The binder, an antibody Fv, covers a patch of strands and neighbouring loops on a Rhodococcus (S)-ureidoglycine aminohydrolase cupin domain-containing protein, where nonpolar side chains lie among acidic and basic ones. All structures and outcomes here come from computation, not from experiment.

Target sequence: MTGPAAGVVAWESGPHIEARTADLDYHRLPDEQVIGDSVPMVGERVLGDFAGVTVGVWEIEPSVSSDVEIDEVFVVLSGDATVQFDDGTPDLELGPGSVVHVRSGQKTRWIVRDTLRKIFIAAPAT

Starting design: VH: EVQLQESGTELVKPGASVKISCKASGYFSTRDYIHWVKQRPEQGLEWIGYIRPGNGVTKYNEKFKVKATLTADQSSSTAYMQLNSLTSEDSAVYFCKRSLDLFIKFDYWGQGTTLTVSS VL: DIELTQSPSSLSASLGGKVTITCKASQDIYDLLGWYQHKPGKGPRLLIHYASRLQPGIPSRFRGSGSGRDYSFSISNLEGGDIATYYCLQYFSGRTFGGGTKLEIK

Predicted starting complex, target first:
Amino acid sequence: MTGPAAGVVAWESGPHIEARTADLDYHRLPDEQVIGDSVPMVGERVLGDFAGVTVGVWEIEPSVSSDVEIDEVFVVLSGDATVQFDDGTPDLELGPGSVVHVRSGQKTRWIVRDTLRKIFIAAPAT
Amino acid sequence: EVQLQESGTELVKPGASVKISCKASGYFSTRDYIHWVKQRPEQGLEWIGYIRPGNGVTKYNEKFKVKATLTADQSSSTAYMQLNSLTSEDSAVYFCKRSLDLFIKFDYWGQGTTLTVSS
Amino acid sequence: DIELTQSPSSLSASLGGKVTITCKASQDIYDLLGWYQHKPGKGPRLLIHYASRLQPGIPSRFRGSGSGRDYSFSISNLEGGDIATYYCLQYFSGRTFGGGTKLEIK
Repeated sequence: MTGPAAGVVAWESGPHIEARTADLDYHRLPDEQVIGDSVPMVGERVLGDFAGVTVGVWEIEPSVSSDVEIDEVFVVLSGDATVQFDDGTPDLELGPGSVVHVRSGQKTRWIVRDTLRKIFIAAPAT
Repeated sequence: EVQLQESGTELVKPGASVKISCKASGYFSTRDYIHWVKQRPEQGLEWIGYIRPGNGVTKYNEKFKVKATLTADQSSSTAYMQLNSLTSEDSAVYFCKRSLDLFIKFDYWGQGTTLTVSS
Repeated sequence: DIELTQSPSSLSASLGGKVTITCKASQDIYDLLGWYQHKPGKGPRLLIHYASRLQPGIPSRFRGSGSGRDYSFSISNLEGGDIATYYCLQYFSGRTFGGGTKLEIK
């Protein structure tokens, strides 16, 4: 018998999930992040914590958006996008297999051309 | 690969309303958007609006937001456009188009519905 | 709303020639511009998306370019099958079609 303690789940689906096709929970991108007036849907699913970081799956429809990043590593599973930075960092061209480290406070613009799905590994929210 | 089947040619009287259908082959996915486009020779192509069948969210061209109402029925894989208070200016060919996501890379068009508003 | 000014409204050109059509947006649209071919009796056909990316099966003699507010579309080695009306479309915010360009080939 190995059921989790009440209210605590380390990994939602056990030791394995197929991230490329996992069902996600979808919501509208917050209006303040939308560039233009077309609002994309965002999918997100937290898988659990590992070594002090949160691991999950995330995706966004084709769109133009802005963000202020947190400290995060992500791995692109599918899609096509450009990430632009306000701090002089060169543009990133993202596709399957891209591994990126973005740092807390970086201001970015995301130009997503095909639905971008990624695994994220992020510092826990406080 | 997606096919769209629109309702046939409509002949209606001024002041009436009409509801044009657009049936998709297969089921709407959560990524599907159905757009409507008006075509008249002297006006070219005009975008009317879209509906996202998965959640019913709509966006309209300001010009059409009083004229048109967009709905969808997921169980029948059919989108609808209702046009109200018809005048001769509404005589046109109306296309539905299905796209995946808000972009246009995956772009599928119906064959058009000819609406004639007889004076 | 975003306006698209498409020029010219009509063109006449010879078989084997080249034509260029322009489309100017009222604001930056982040290259979210498509080019459509429309022939009577059929639905419009998308040729180019994201300003310069050809759709599958579209010959490379069709070309799109530009950025920001200023975009161009060209057809080289004109064929009789190219007789159509061509439209730009912005899809950054809502949708706006350009006014169209009617192409005739002599």

Binder residues are marked VH or VL and numbered sequentially along each chain; unmarked residues belong to the target. Each step mutates the template, the best design so far.

## Step 1: VL R53G + VL S93R

Q: VL R53 forms a salt bridge with D80, close to the like-charged R113, and VL S93 hydrogen-bonds to D37. What does VL R53G + VL S93R do?

A: The modelled interface deteriorates sharply, and no reliable pose emerges. Glycine cannot keep the salt bridge, and arginine may be too long for the space beside D37, but either could be responsible.

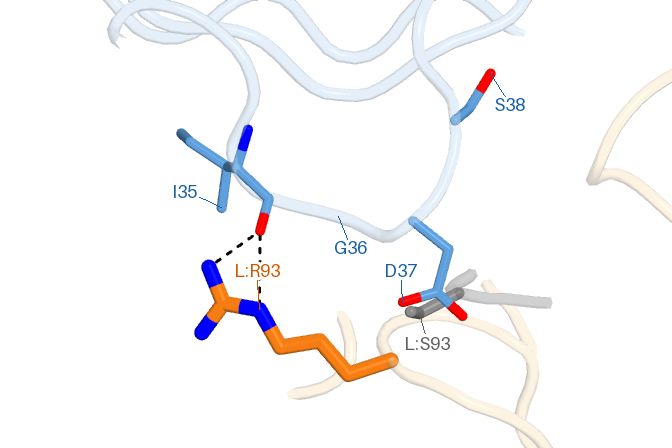
VL S93R near I35, G36, D37 and S38, with the old side chain gray, the new one orange and target residues blue. The close-ups each come from a single predicted structure, whose polar contacts are dashed; only those that persist from model to model count as bonds in the text.

## Step 2: VH L102S

Q: VH L102, in CDR-H3, packs against S38. How does the small, polar substitution VH L102S fare?

A: It ranks far worse, and its placement is uncertain. Serine may be too short to fill the space against this target loop.

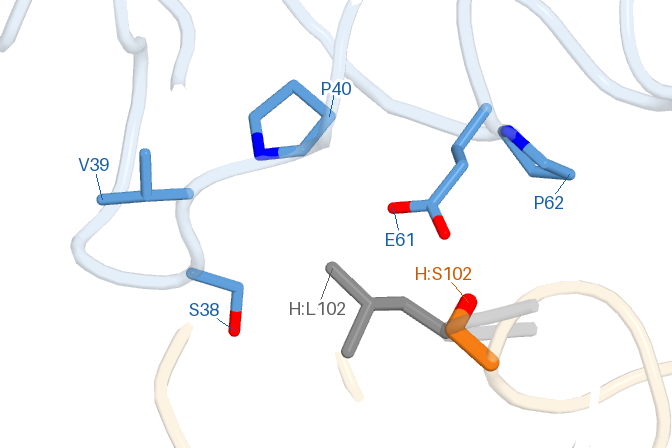
VH L102S laid onto the template's pose, with S38, V39, P40, E61 and P62.

## Step 3: VH R31F + VL S93R

Q: VH R31 hydrogen-bonds to T115, and VL S93 to D37. What follows from VH R31F + VL S93R?

A: Predicted affinity falls, with no dependable pose to inspect. Phenylalanine's ring cannot replace arginine's hydrogen bond. VL S93R has now featured in two losses, though never alone.

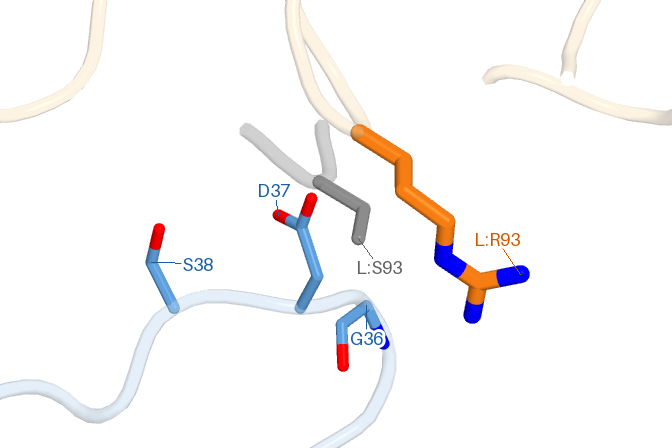
VL S93R beside G36, D37 and S38.

## Step 4: VH L102R + VL R53Y

Q: VH L102 rests on S38, while VL R53 pairs with D80. What is the effect of VH L102R + VL R53Y?

A: The pair is predicted to be very damaging and cannot be docked convincingly. Tyrosine gives up the charge that suits D80, and arginine may crowd the loop around S38; their shares cannot be separated.

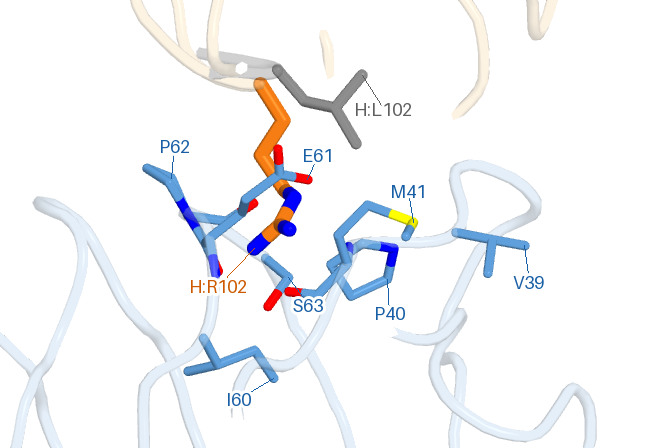
VH L102R laid onto the template's pose, with V39, P40, M41, I60, E61, P62 and S63.

## Step 5: VH L102S + VL F92Y

Q: VH L102 touches S38, and VL F92 lies against I35, G36 and V64. How does VH L102S + VL F92Y compare?

A: It ranks far worse, with unresolved contacts. VH L102S already produces a large loss alone, so little is learned about the added hydroxyl on VL F92Y.

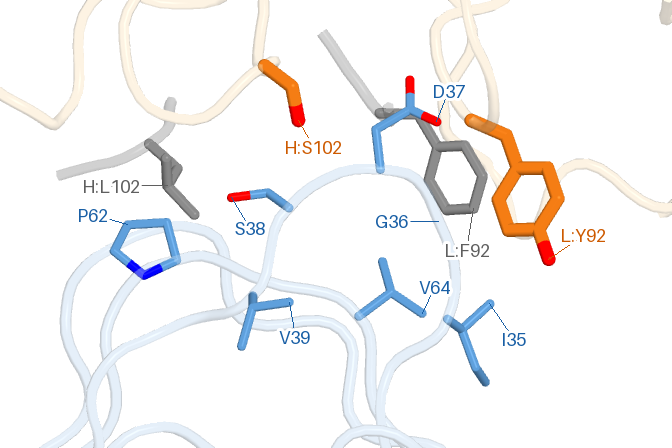
VL F92Y + VH L102S, with I35, G36, D37, S38, V39, P62 and V64.

## Step 6: VH Y33W

Q: VH Y33, in CDR-H1, both packs against E61 and hydrogen-bonds to it. What happens with VH Y33W?

A: This is expected to hurt badly, and the pose becomes unreliable. Tryptophan is bulkier and lacks the hydroxyl, so it probably cannot meet the carboxylate in the same way.

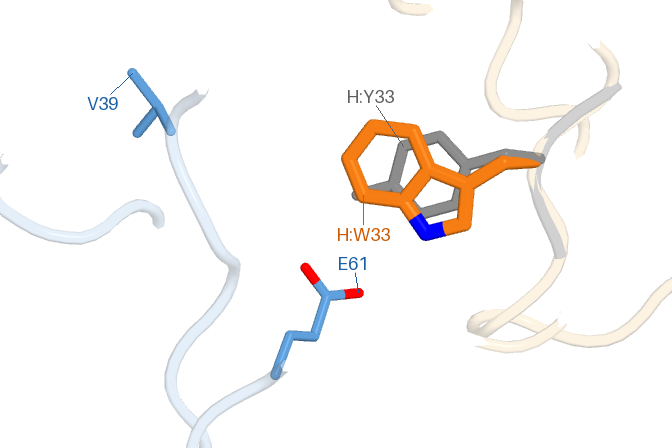
VH Y33W laid onto the template's pose, near V39 and E61.

## Step 7: VH F103I + VL L32M

Q: VH F103 packs against P62, S63 and R113, whereas VL L32 only grazes V64. What comes of VH F103I + VL L32M?

A: The modelled interface deteriorates, leaving no trustworthy pose. Isoleucine may cover less of this surface than a flat ring does, though the methionine could also contribute.

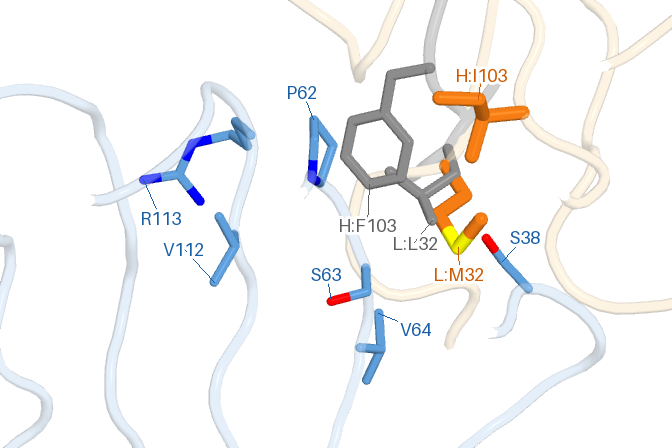
VH F103I + VL L32M, with S38, P62, S63, V64, V112 and R113.

## Step 8: VH F103Y + VL S93D

Q: VH F103 sits on P62, S63 and R113, and VL S93 bonds to D37. Where does VH F103Y + VL S93D rank?

A: It ranks far worse, without a settled binding mode. An aspartate facing D37 would be repelled, and the new hydroxyl might be buried without a partner. Neither explanation is tested separately.

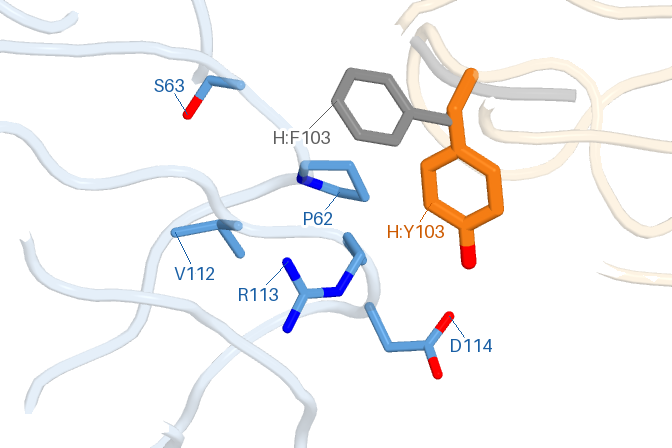
VH F103Y laid onto the template's pose, with P62, S63, V112, R113 and D114.

## Step 9: VH K105R

Q: VH K105 forms a salt bridge with D114. What does VH K105R, which keeps the charge, do?

A: Predicted affinity falls steeply, and the complex cannot be modelled reliably. Charge alone seems insufficient; the broader guanidinium group may fit this template poorly.

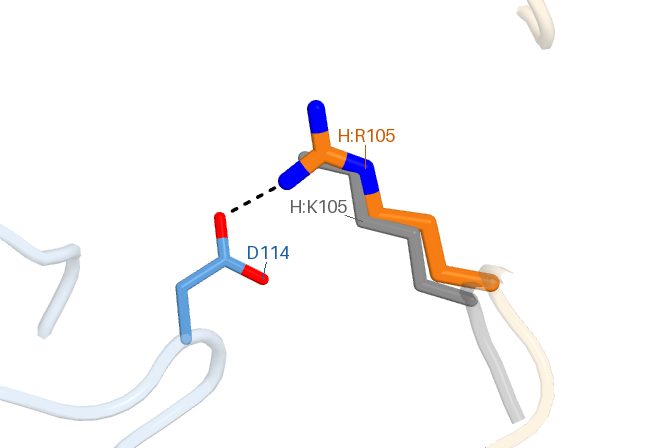
VH K105R beside D114.

## Step 10: VL F92L

Q: VL F92, in CDR-L3, covers I35, G36 and V64. How does VL F92L fare?

A: The modelled interface improves greatly, and this becomes the template. Leucine keeps all three contacts, and its backbone hydrogen-bonds to that of D37. The pose shifts: VL L32 now packs against V64, while VH F103 leaves S63 and VL Y50 loses its hydrogen bond to R113. A smaller nonpolar side chain probably lets the loops fit more closely.

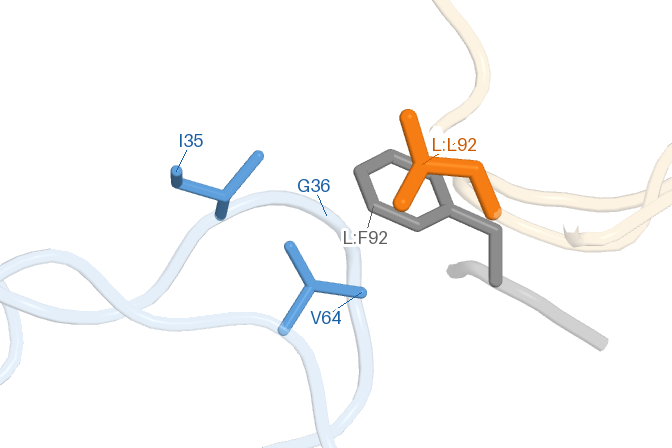
VL F92L against I35, G36 and V64.

## Step 11: VH F28I

Q: VH F28, in CDR-H1, makes no lasting contact with the target. What is predicted for VH F28I?

A: The mutation is expected to hurt. Isoleucine makes no lasting contact either, so the contacts do not explain the loss.

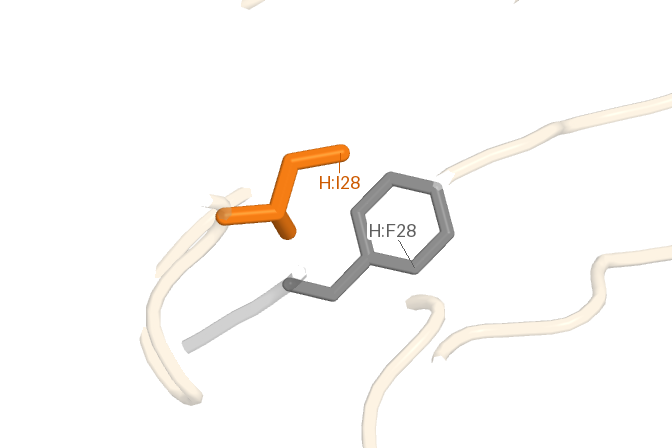
VH F28I, with no target residue near enough to draw.

## Step 12: VH L102N

Q: In the current template, VH L102 packs against D37. What does VH L102N do?

A: It is predicted to be tolerated, ranking about level, and the template stays. Asparagine hydrogen-bonds to D37, perhaps making up for lost packing. Being near leucine's size, it may fill space that serine could not, although serine was tried on the earlier template.

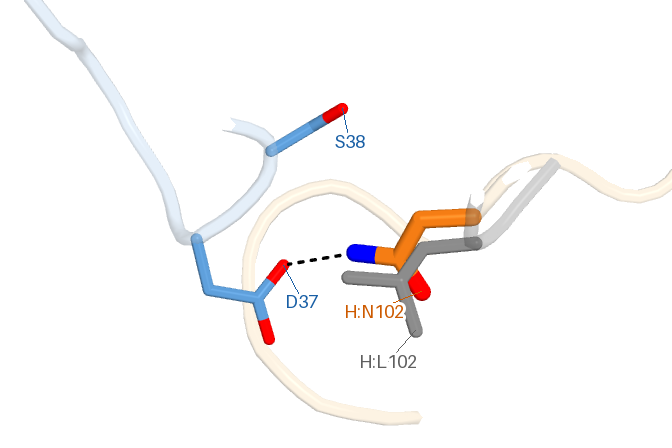
VH L102N beside D37 and S38.

## Step 13: VH Y50I + VH D101Y

Q: VH Y50 just brushes D37, and VH D101 now has no stable target contact. What follows from VH Y50I + VH D101Y?

A: The variant ranks worse. Neither new residue engages the target steadily. VH L102 gains packing on S38, but VL S93 loses its hydrogen bond to D37, suggesting an indirect cost.

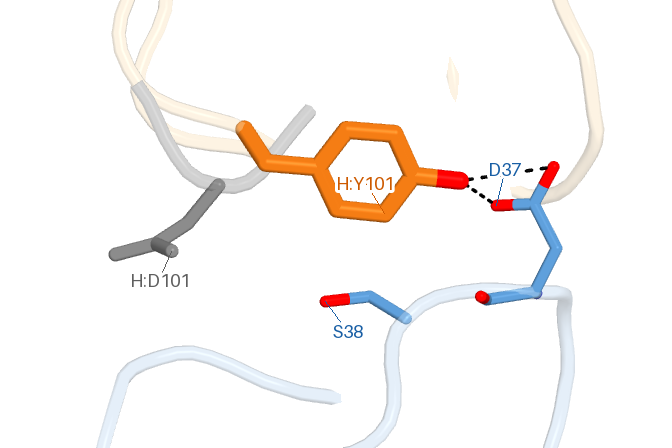
VH D101Y, with D37 and S38.

## Step 14: VH I104G + VL Y91F

Q: Neither VH I104 nor VL Y91 touches the target consistently. What is the effect of VH I104G + VL Y91F?

A: The pair is predicted to be advantageous, and both mutations enter the template. Neither new residue makes steady contact, but others rearrange. VH L102 moves from D37 to S38, VH F103 moves from S38 to S63, and VL Y50 hydrogen-bonds to the R113 backbone, while the VL L92 backbone bond to D37 disappears. Trimming these side chains may let the loops reseat, though neither mutation can be credited alone.

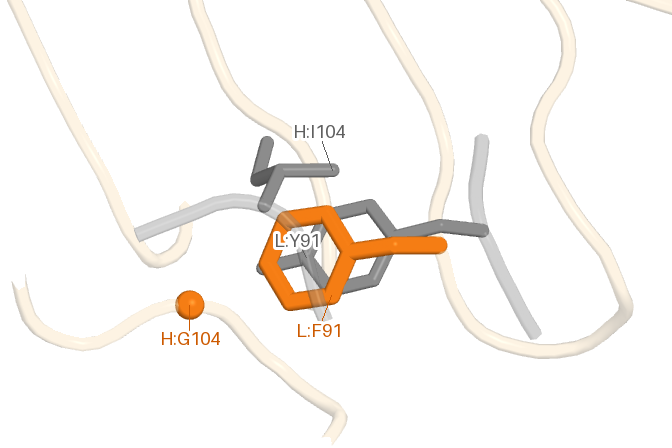
VH I104G + VL Y91F, with no target residue close enough to show.

## Step 15: VH K59M + VH K105R

Q: VH K59 packs against D37 and forms a salt bridge with it; VH K105 now barely reaches D114. How does VH K59M + VH K105R compare?

A: Predicted affinity falls. Methionine keeps the packing but loses the salt bridge, while arginine gains one with D114. The bridge to D37 may matter more, but VH K105R was damaging alone earlier and could share the blame.

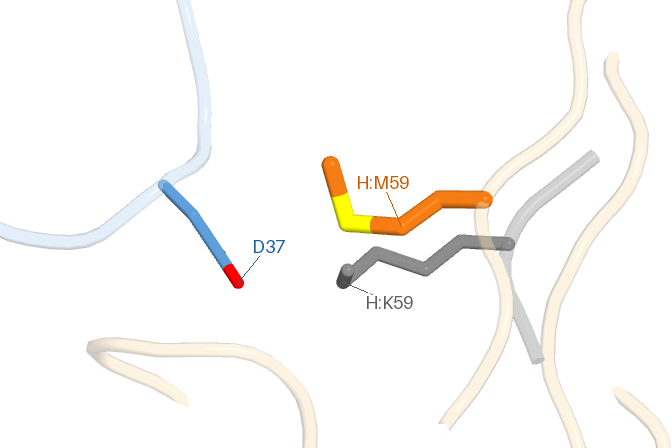
VH K59M next to D37.

## Step 16: VH Y50S + VL Y30V

Q: VH Y50 now lacks steady contacts, whereas VL Y30 spans I35, V64, R109 and I111. What happens with VH Y50S + VL Y30V?

A: The modelled interface deteriorates severely, even though the VL L92 backbone bond to D37 returns. Valine keeps R109 and I111 but loses I35 and V64, and serine makes no steady contact. Lost nonpolar coverage is the likeliest cause, though an indirect effect of VH Y50S remains possible.

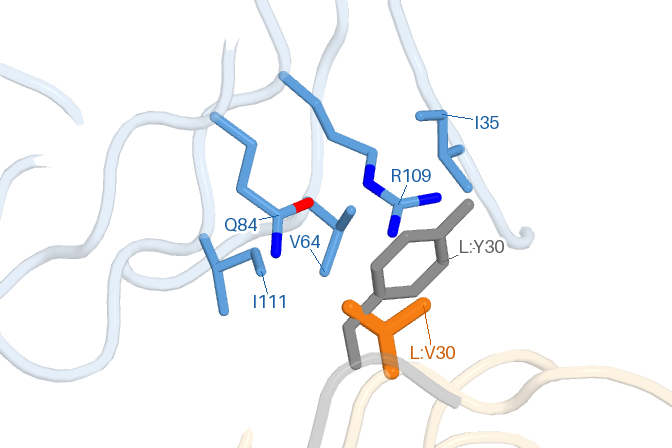
VL Y30V, with I35, V64, Q84, R109 and I111.

## Step 17: VH L102V + VL Y50F

Q: VH L102 packs against S38, and VL Y50 lies on R113 and hydrogen-bonds to its backbone. What does VH L102V + VL Y50F do?

A: It ranks better and becomes the template. Valine keeps the S38 contact, phenylalanine stays on R113 without the hydrogen bond, and VL L92 regains its backbone bond to D37. Two slightly smaller side chains may allow a snugger fit, but their contributions are not separated.

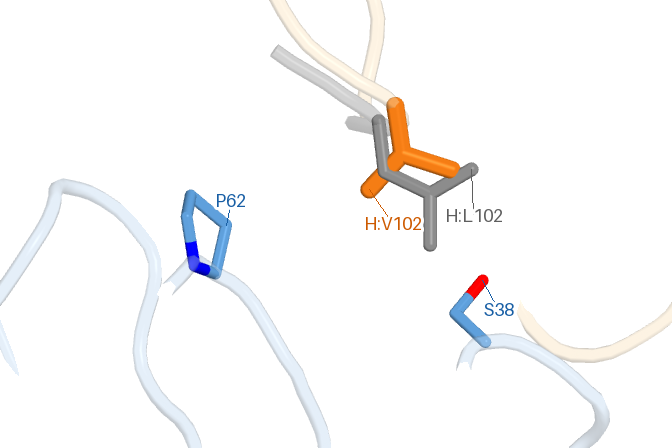
VH L102V near S38 and P62.

## What the target favors

The best design carries VH L102V + VH I104G + VL Y50F + VL Y91F + VL F92L. It ranks far better than the start, and its interface is predicted with confidence.

Final design: VH: EVQLQESGTELVKPGASVKISCKASGYFSTRDYIHWVKQRPEQGLEWIGYIRPGNGVTKYNEKFKVKATLTADQSSSTAYMQLNSLTSEDSAVYFCKRSLDVFGKFDYWGQGTTLTVSS VL: DIELTQSPSSLSASLGGKVTITCKASQDIYDLLGWYQHKPGKGPRLLIHFASRLQPGIPSRFRGSGSGRDYSFSISNLEGGDIATYYCLQFLSGRTFGGGTKLEIK

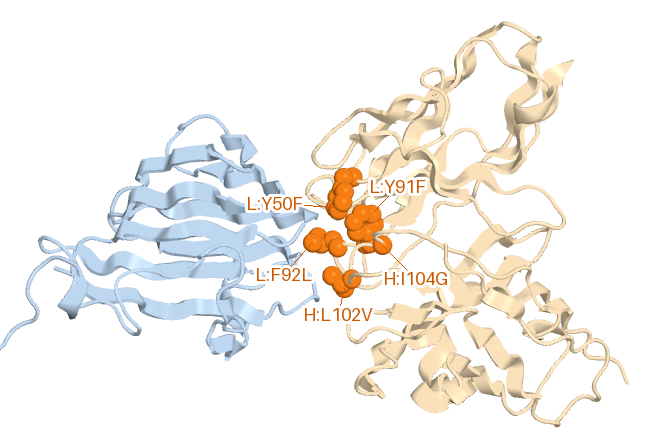
The final complex, with the target pale blue, the binder pale orange and side chains that differ from the start as orange spheres.

The predictions favor nonpolar cover over I35 and V64: leucine at VL 92, the one gain traced to a single mutation, alongside VL L32 and the broad ring of VL Y30, which also reaches R109 and I111. They favor phenylalanine at VH 103 against P62 and S63, an aromatic ring at VL 50 against R113, and a modest side chain such as valine at VH 102 against S38.

Among the polar contacts, D37 pairs with VH K59 and hydrogen-bonds to the backbones of VL L92 and VL G94. D80 pairs with VL R53, and D114 with VH K105. The preferred design keeps all three positive charges.

The predictions disfavor VH L102S, VH Y33W and VH K105R, each damaging alone on the starting design, and VH F28I, despite its lack of steady contacts. On the weaker evidence of paired mutations, they also argue against charged residues at VL 93, shrinking VL Y30, and replacing VH F103, VH K59 or VL R53.